# Side-chain requirements of a minibinder against a Terriglobus HMA domain

A helical glutamate, approached by a lysine and a pair of arginines from the starting binder, marked this site on the HMA domain-containing protein from Terriglobus. Beside it lay a hydrophobic patch and, further along the same helix, an arginine. The binder was a 94-residue miniprotein. All structures and binding outcomes described here were computed, and none was measured.

Target sequence: MTTVDVLYHFEIAPSERSVLAIARIREVYGIRRVTLDERAKTIGLEYDATRLAEPAVRQLVRRAGVMLVDPPSPEEPLEIDDPAVAQA

Starting binder: SRDERLVREMIRLMEKIKAMNPGMSDRDFYRIAARAFEAFARGDYREARRIMERRGLDSIGIALVFKRVERIGSLRVIRRLREEYKRKAREASQ

The predicted pose of the binder on its target:
Amino acid sequence: MTTVDVLYHFEIAPSERSVLAIARIREVYGIRRVTLDERAKTIGLEYDATRLAEPAVRQLVRRAGVMLVDPPSPEEPLEIDDPAVAQA
Amino acid sequence: SRDERLVREMIRLMEKIKAMNPGMSDRDFYRIAARAFEAFARGDYREARRIMERRGLDSIGIALVFKRVERIGSLRVIRRLREEYKRKAREASQ
Repeated sequence: MTTVDVLYHFEIAPSERSVLAIARIREVYGIRRVTLDERAKTIGLEYDATRLAEPAVRQLVRRAGVMLVDPPSPEEPLEIDDPAVAQA
Repeated sequence: SRDERLVREMIRLMEKIKAMNPGMSDRDFYRIAARAFEAFARGDYREARRIMERRGLDSIGIALVFKRVERIGSLRVIRRLREEYKRKAREASQ
């Protein structure tokens, strides 16, 4: 049994209907845990990789109505956290 | 009335949320709800979240509560929900 964690990001908070549909993802064979954090704008899933592939898990989330954000490009390795330009 | 409809709809939603937490007794769930609505009635949304999180309410359920409370937008309805859940907690303890 191989358990995998995945974290997806969204910009637009899911609707009430979508959050109810997210609850039903827990009933899918192979899904172990689903965690929604609207403050962080994330949905995390723990699943059995012998039962589900990551694209199928991602599709379950999209079918629930969550508008997922594409991951940032790996060609942008420098992100400068600038709490104040004066620090630079 | 509009207030009665909003109260009934919120109670219906809370029953769905309770079903998402099958390891929690009815009494404990109703007590958590009463305390959360008390905090909402004070405008202390941070405390309402802390109450629900610390007592182990599911993250999906918490999200649903916040969305519905924002849509209700009435302190009078929120206070009535507080009283309804205090009553439910007492009845579940019998």

The binder engaged mainly through its fourth helix. There, I60 and L64 covered the target's hydrophobic patch, while K67, R68 and R71 gathered around the glutamate, target E16. In the preceding loop, binder D58 paired with target R26. Each trial changed the binder and was compared with the incumbent, the best design up to that point.

## 1. R71Q

Binder R71, in helix 4, formed a salt bridge with target E16. Replacing it with glutamine left predicted affinity about the same, and the starting design remained the incumbent. Q71 only grazed E16, which suggested that this bridge was dispensable while R68 supplied another.

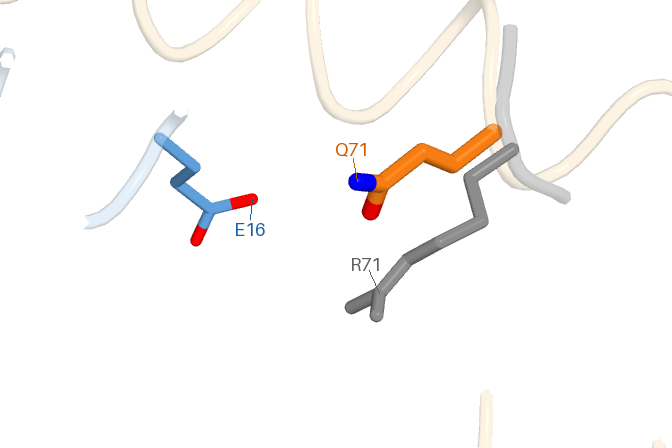
R71Q beside target E16, with the old side chain in gray, the new one in orange and target residues in blue. Dashes in these pictures mark polar contacts in a single prediction; only those that persist from model to model count as bonds in the text.

## 2. R49M/R71Q

Binder R49, in helix 3, lay against the like-charged target R39, and its change was combined with that of R71, the partner of target E16. Predicted affinity was essentially unchanged, so neither was kept. M49 still rested against R39, and Q71 again hardly reached E16. Removing the apparent repulsion brought no evident benefit.

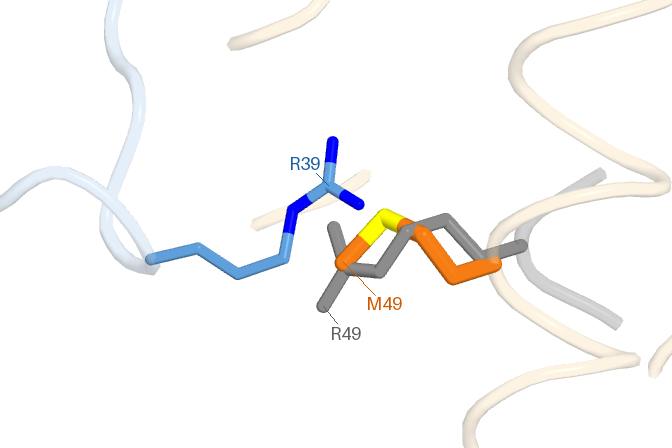
R49M with target R39.

## 3. A63G

Binder A63, in helix 4, made only glancing contact with target V19, L36 and E38. The glycine variant was predicted to bind far worse. G63 had no stable contact, binder S59 lost its hydrogen bond to the backbone of target L36, and binder K67 no longer lay against target E16. Glycine's flexibility and missing methyl group probably loosened the helix's fit.

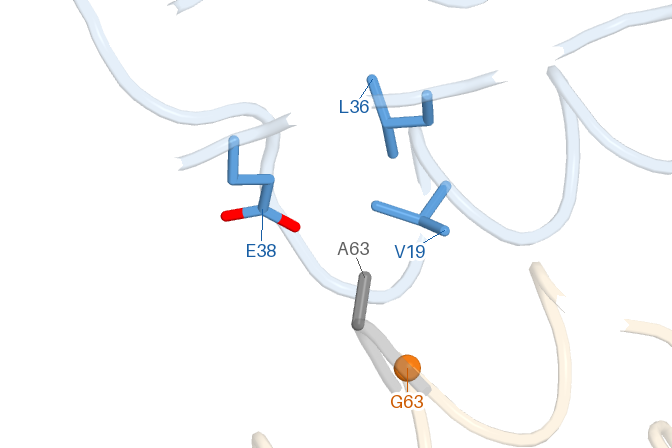
A63G with target V19, L36 and E38.

## 4. I60E

Binder I60, near the start of helix 4, rested on target I22, A23 and R26. With glutamate here, predicted affinity was far lower. The complex could not be modelled with confidence, so no new contacts could be assigned. The cost of burying a carboxylate against nonpolar surface plausibly outweighed any attraction to R26.

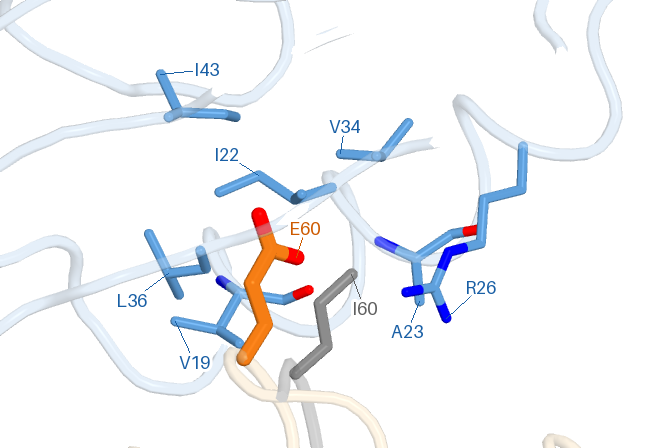
I60E, laid onto the earlier design's pose, with target residues including I22, A23 and R26.

## 5. R68K

Binder R68, in helix 4, formed a salt bridge with target E16. Lysine was predicted to bind worse and was not retained. K68 preserved the bridge, so the contacts alone did not explain the loss. Arginine's broader guanidinium group may have offered better hydrogen-bonding geometry.

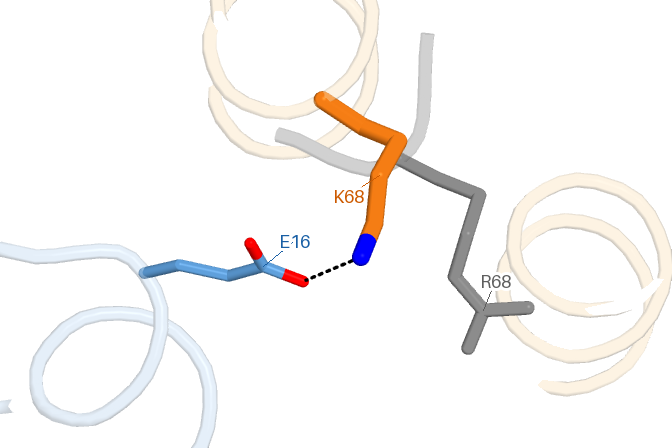
R68K with target E16.

## 6. A63H/K67Y

Binder A63 lightly brushed target V19, L36 and E38. One turn along, binder K67 hydrogen-bonded to the backbone of target P14, lay along S15, E16 and V19, and formed a salt bridge with E38. The double change gave much lower predicted affinity. No reliable binding arrangement emerged. Crowding at position 63 or the lost charge at 67 could have been responsible, but the two were not separated.

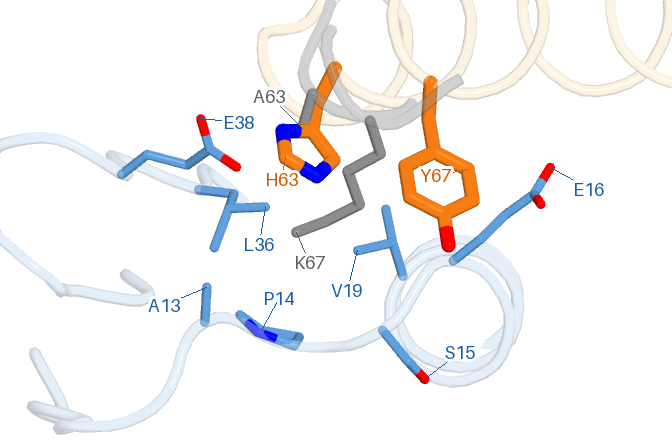
A63H/K67Y with target residues including P14, E16, V19, L36 and E38.

## 7. I60L/Y85T

Binder I60 contacted target I22, A23 and R26, whereas Y85, in helix 5, had no persistent target contact. This variant was predicted to bind better and became the incumbent, carrying both changes forward. L60 kept the earlier contacts and also reached target V19 and L36, while T85 stayed off the interface. Leucine's branch point, further from the backbone, may have fitted the patch more fully, although neither change was tested alone.

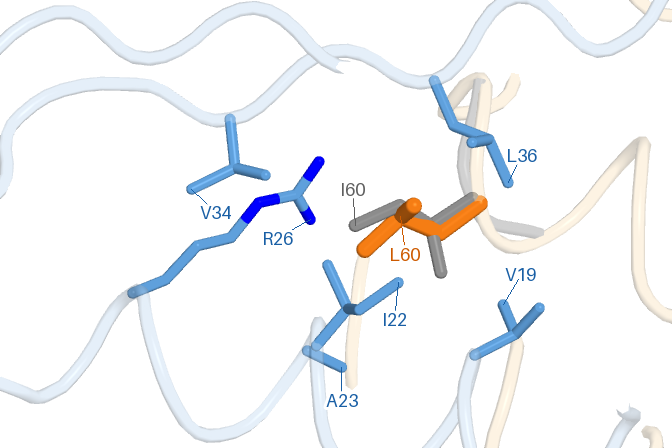
I60L with target V19, I22, A23, R26, V34 and L36.

## 8. M20W/K67Y

Binder M20, in helix 1, touched target A23. In the new incumbent, K67 engaged the target's P14 backbone, S15, E16 and E38. Predicted affinity was far lower for the pair of changes. W20 still met A23, and Y67 kept the P14, S15 and E16 contacts but exchanged the E38 salt bridge for a hydrogen bond. Binder R49 gained a bridge to E38. Either tryptophan's bulk or the missing charge at 67 might have accounted for the loss.

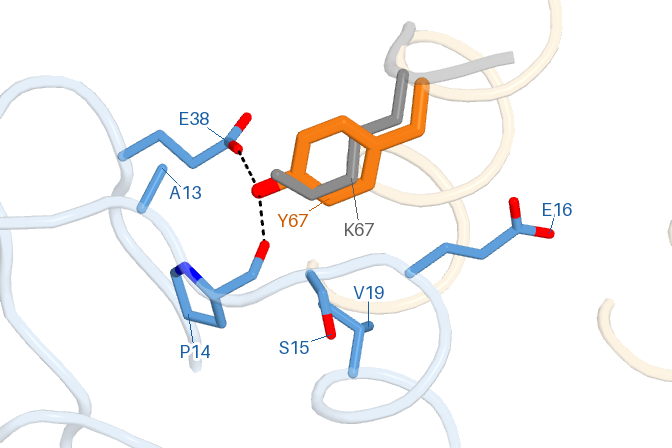
K67Y with target residues including P14, S15, E16 and E38.

## 9. R68I

Isoleucine replaced binder R68, a salt-bridge partner of target E16. The variant was predicted to bind far worse. I68 made no lasting contact with the target. Since lysine had cost less in the earlier background, positive charge appeared important here, with arginine its better carrier.

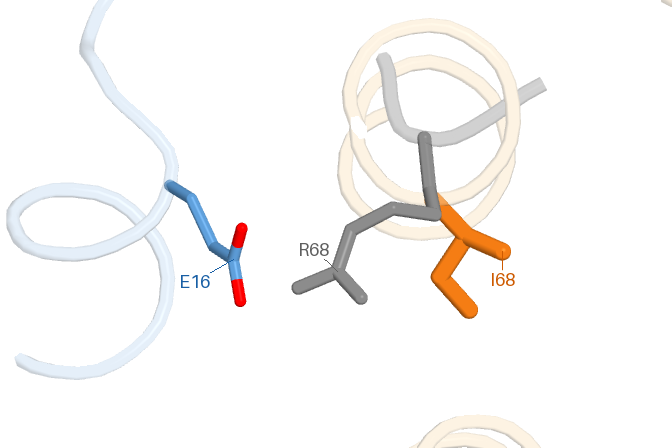
R68I with target E16.

## 10. R42K

Binder R42, in helix 2, had no consistent contact with the target. Predicted affinity scarcely moved with lysine, and the incumbent stood. K42 was equally uninvolved, as might be expected of a charge-preserving change away from the interface.

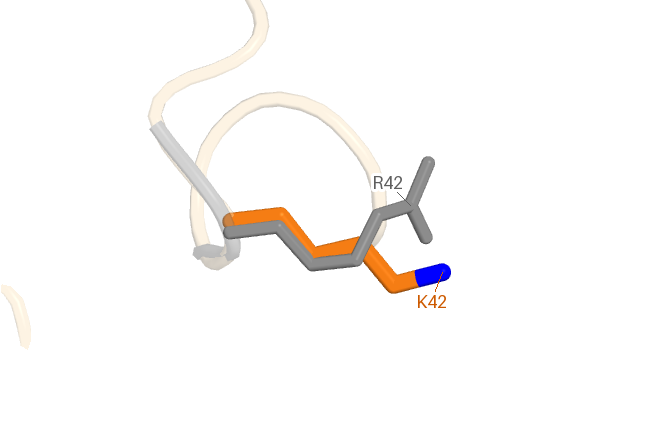
R42K, with no target residue near enough to be drawn.

## 11. L6Q

Binder L6, early in helix 1, also lay outside the interface. The glutamine variant was predicted to bind about as well as the incumbent and was not adopted. Q6 formed no regular target contact, and the binder seemed to tolerate a polar side chain there.

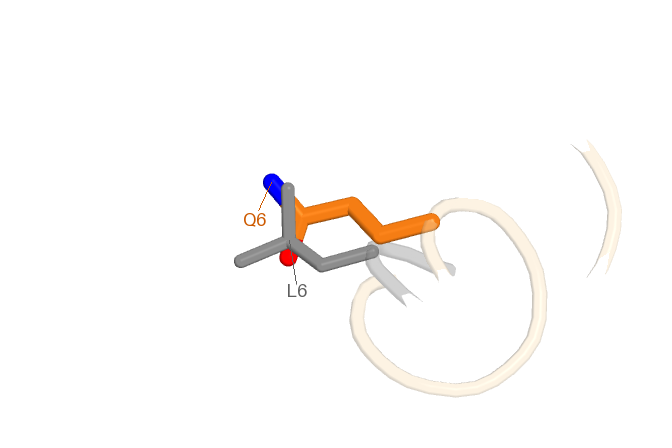
L6Q, with no target residue within drawing range.

## 12. L64Y

Binder L64, in the middle of helix 4, nestled against target E16, V19 and L20. Tyrosine made predicted affinity far lower. The placement of the binder became uncertain, possibly because a large, rigid ring could not fit the space that leucine had occupied.

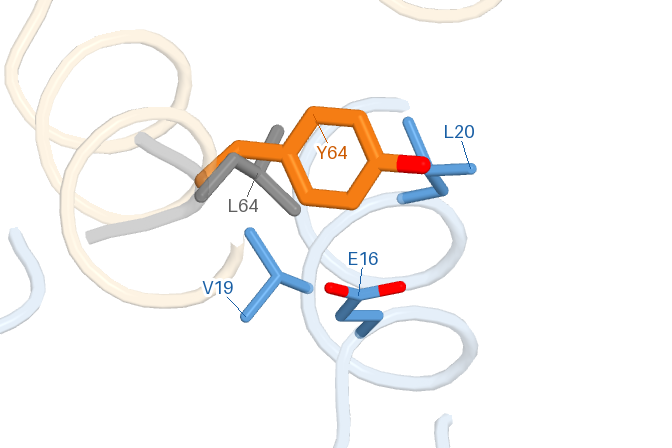
L64Y with target E16, V19 and L20.

## 13. L13N/R71E

Binder L13, in helix 1, leaned against target E16, with which R71 formed a salt bridge. Changed together, they gave a design predicted to bind much worse. N13 made only marginal contact with E16, and E71 had no sustained target contact. Neutral glutamine had been tolerated at 71, but a negative charge may have repelled E16. Poorer packing at 13 could also have contributed.

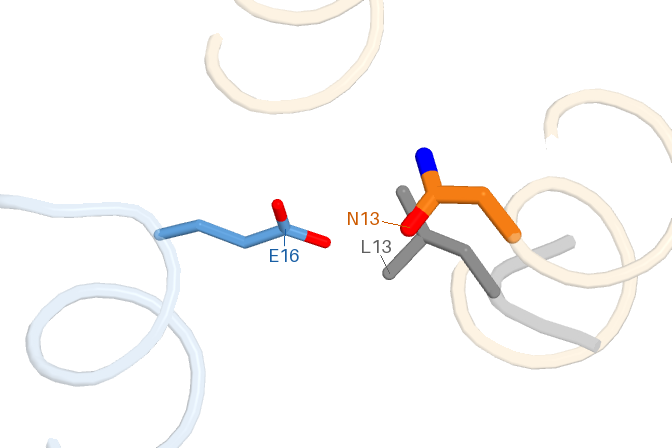
L13N with target E16.

## 14. D58E

Binder D58, in the loop before helix 4, formed a salt bridge with target R26. Predicted affinity was lower with glutamate. E58 merely brushed target R26 and V34, and the bridge was gone. The additional methylene group probably displaced the carboxylate from a position that suited aspartate.

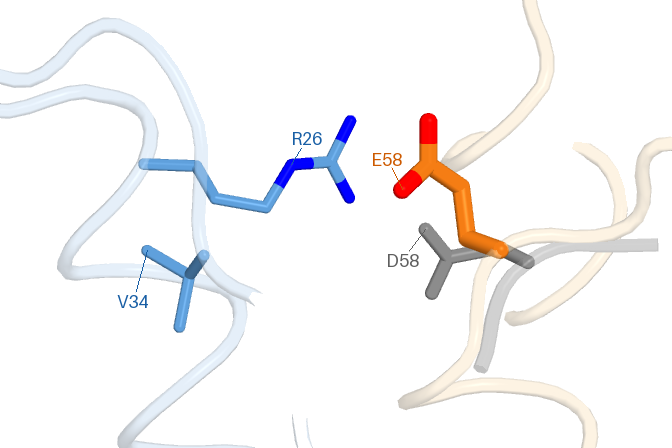
D58E with target R26 and V34.

## 15. M20E

Binder M20, which rested against target A23, was changed to glutamate. The result was a far lower predicted affinity. E20 did form a new salt bridge with target R26, but no longer lay against A23. The ion pair apparently failed to repay the loss of nonpolar contact and the cost of drawing a charge away from water.

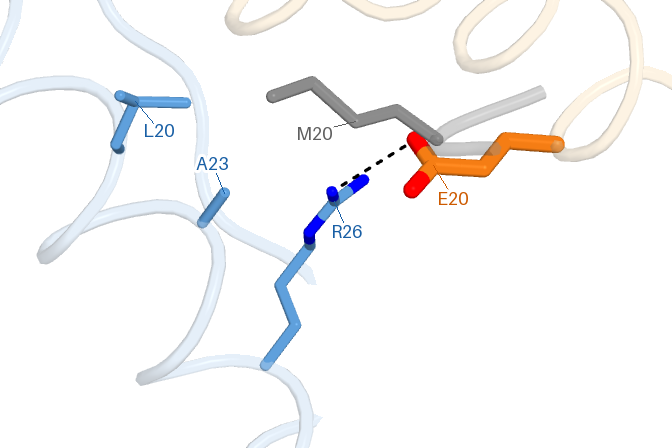
M20E with target L20, A23 and R26.

## 16. R68K

The change from arginine to lysine at binder position 68, opposite target E16, recurred in the I60L/Y85T background. Once more the variant was predicted to bind worse. K68 again kept the salt bridge, reinforcing the inference that the shape of the charged group mattered as well as its sign.

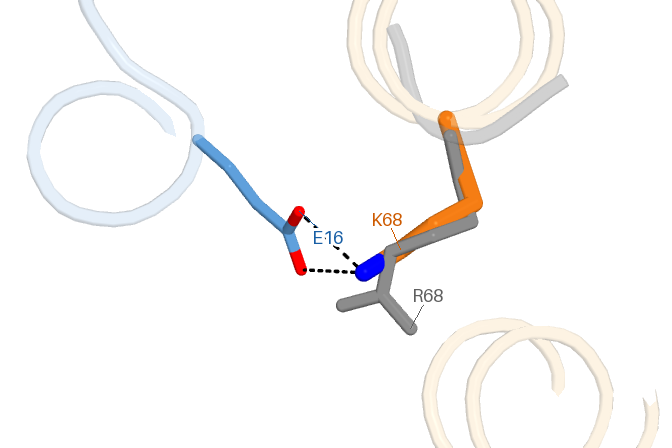
R68K with target E16.

## 17. L13H

Binder L13, adjoining target E16, was changed alone to histidine. Predicted affinity was lower than the incumbent's. H13 still lay against E16, so the contacts offered no clear explanation. A polar ring may have packed less well than leucine, an interpretation also compatible with the earlier asparagine-containing variant.

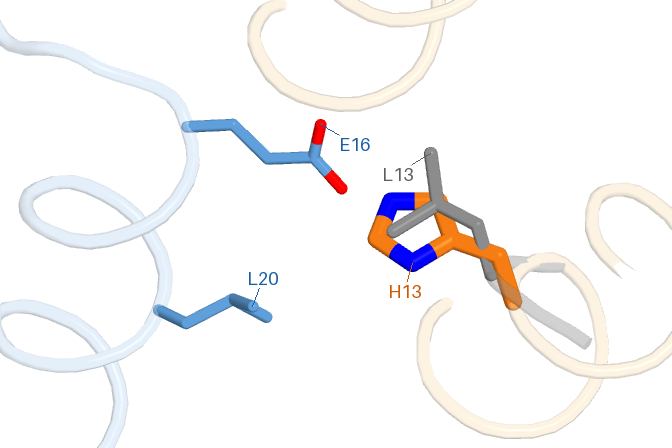
L13H with target E16 and L20.

## 18. L64V

Valine replaced binder L64, which spanned target E16, V19 and L20. This design was predicted to bind far worse. V64 retained V19 and L20 but lost E16, while binder L13 gained contact with target L20. Valine is shorter and less favorable in helices. Taken with the tyrosine result, this suggested a space closely matched to leucine.

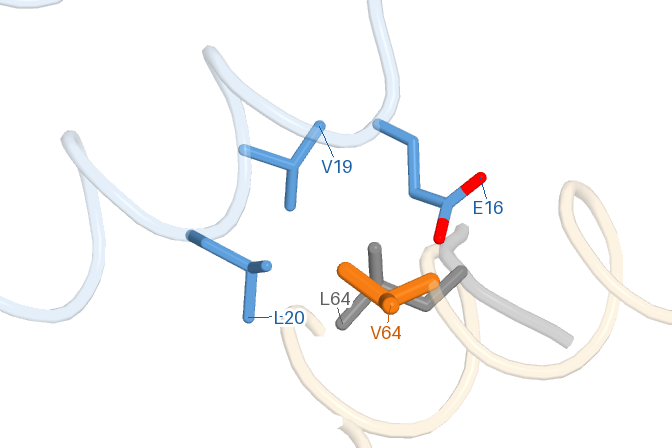
L64V with target E16, V19 and L20.

## 19. K67R

Binder K67 hydrogen-bonded to the target's P14 backbone, lay along S15 and E16, and paired with E38. With arginine, predicted affinity was higher, and the variant became the incumbent. R67 preserved the hydrogen bond, the salt bridge and the E16 contact, and touched target V19 in place of S15. Binder A63 also settled against V19. Arginine's reach and multiple hydrogen-bond donors probably let it serve both polar partners while improving the packing.

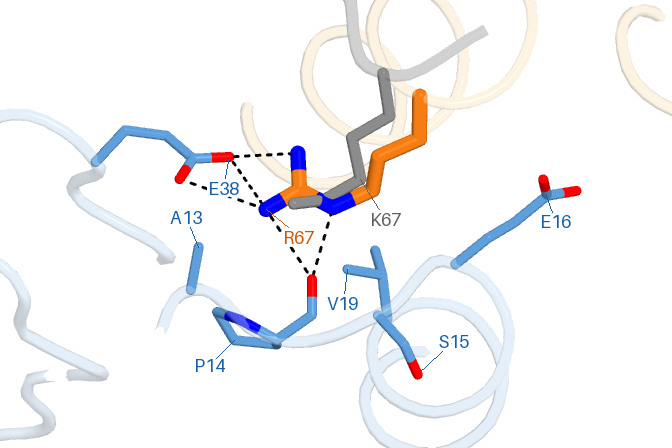
K67R with target residues including P14, S15, E16, V19 and E38.

## What the target favored

The best design overall carried I60L/K67R/Y85T and was predicted to bind far better than the starting design, with a confidently modelled interface.

Final binder: SRDERLVREMIRLMEKIKAMNPGMSDRDFYRIAARAFEAFARGDYREARRIMERRGLDSLGIALVFRRVERIGSLRVIRRLREETKRKAREASQ

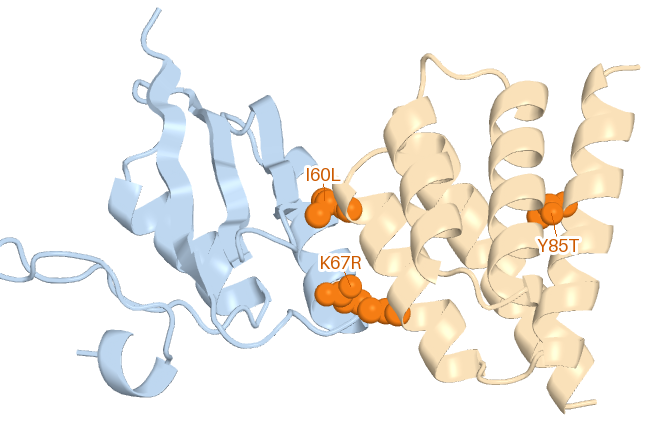
The final complex, with the target in pale blue, the binder in pale orange and the side chains that differ from the start as orange spheres.

The predictions favored an aliphatic core on binder helix 4. Leucine at 60, introduced together with Y85T, covered target V19, I22, A23, R26 and L36. Alanine at 63 fitted against V19, and leucine at 64 spanned E16, V19 and L20. From helix 1, binder L13 and M20 were preferred to the replacements tried.

Around this core, the predictions favored charges of particular reach and shape: aspartate at binder position 58 for target R26, arginine at 67 for E38 and the P14 backbone, and arginine at 68 for E16. Binder S59 added a hydrogen bond to the backbone of target L36. Binder R71 also bridged to E16 but tolerated glutamine.

The changes to avoid, by these predictions, were glutamate at binder positions 20, 58 or 60, glycine at 63, tyrosine or valine at 64, histidine at 13, and lysine or isoleucine at 68. Tyrosine at 67, histidine at 63, tryptophan at 20, asparagine at 13 and glutamate at 71 were suspect, though tested only in pairs. Overall, the predictions favored a closely fitted nonpolar patch bordered by well-placed salt bridges, and did not reward a new bridge gained at the expense of that fit.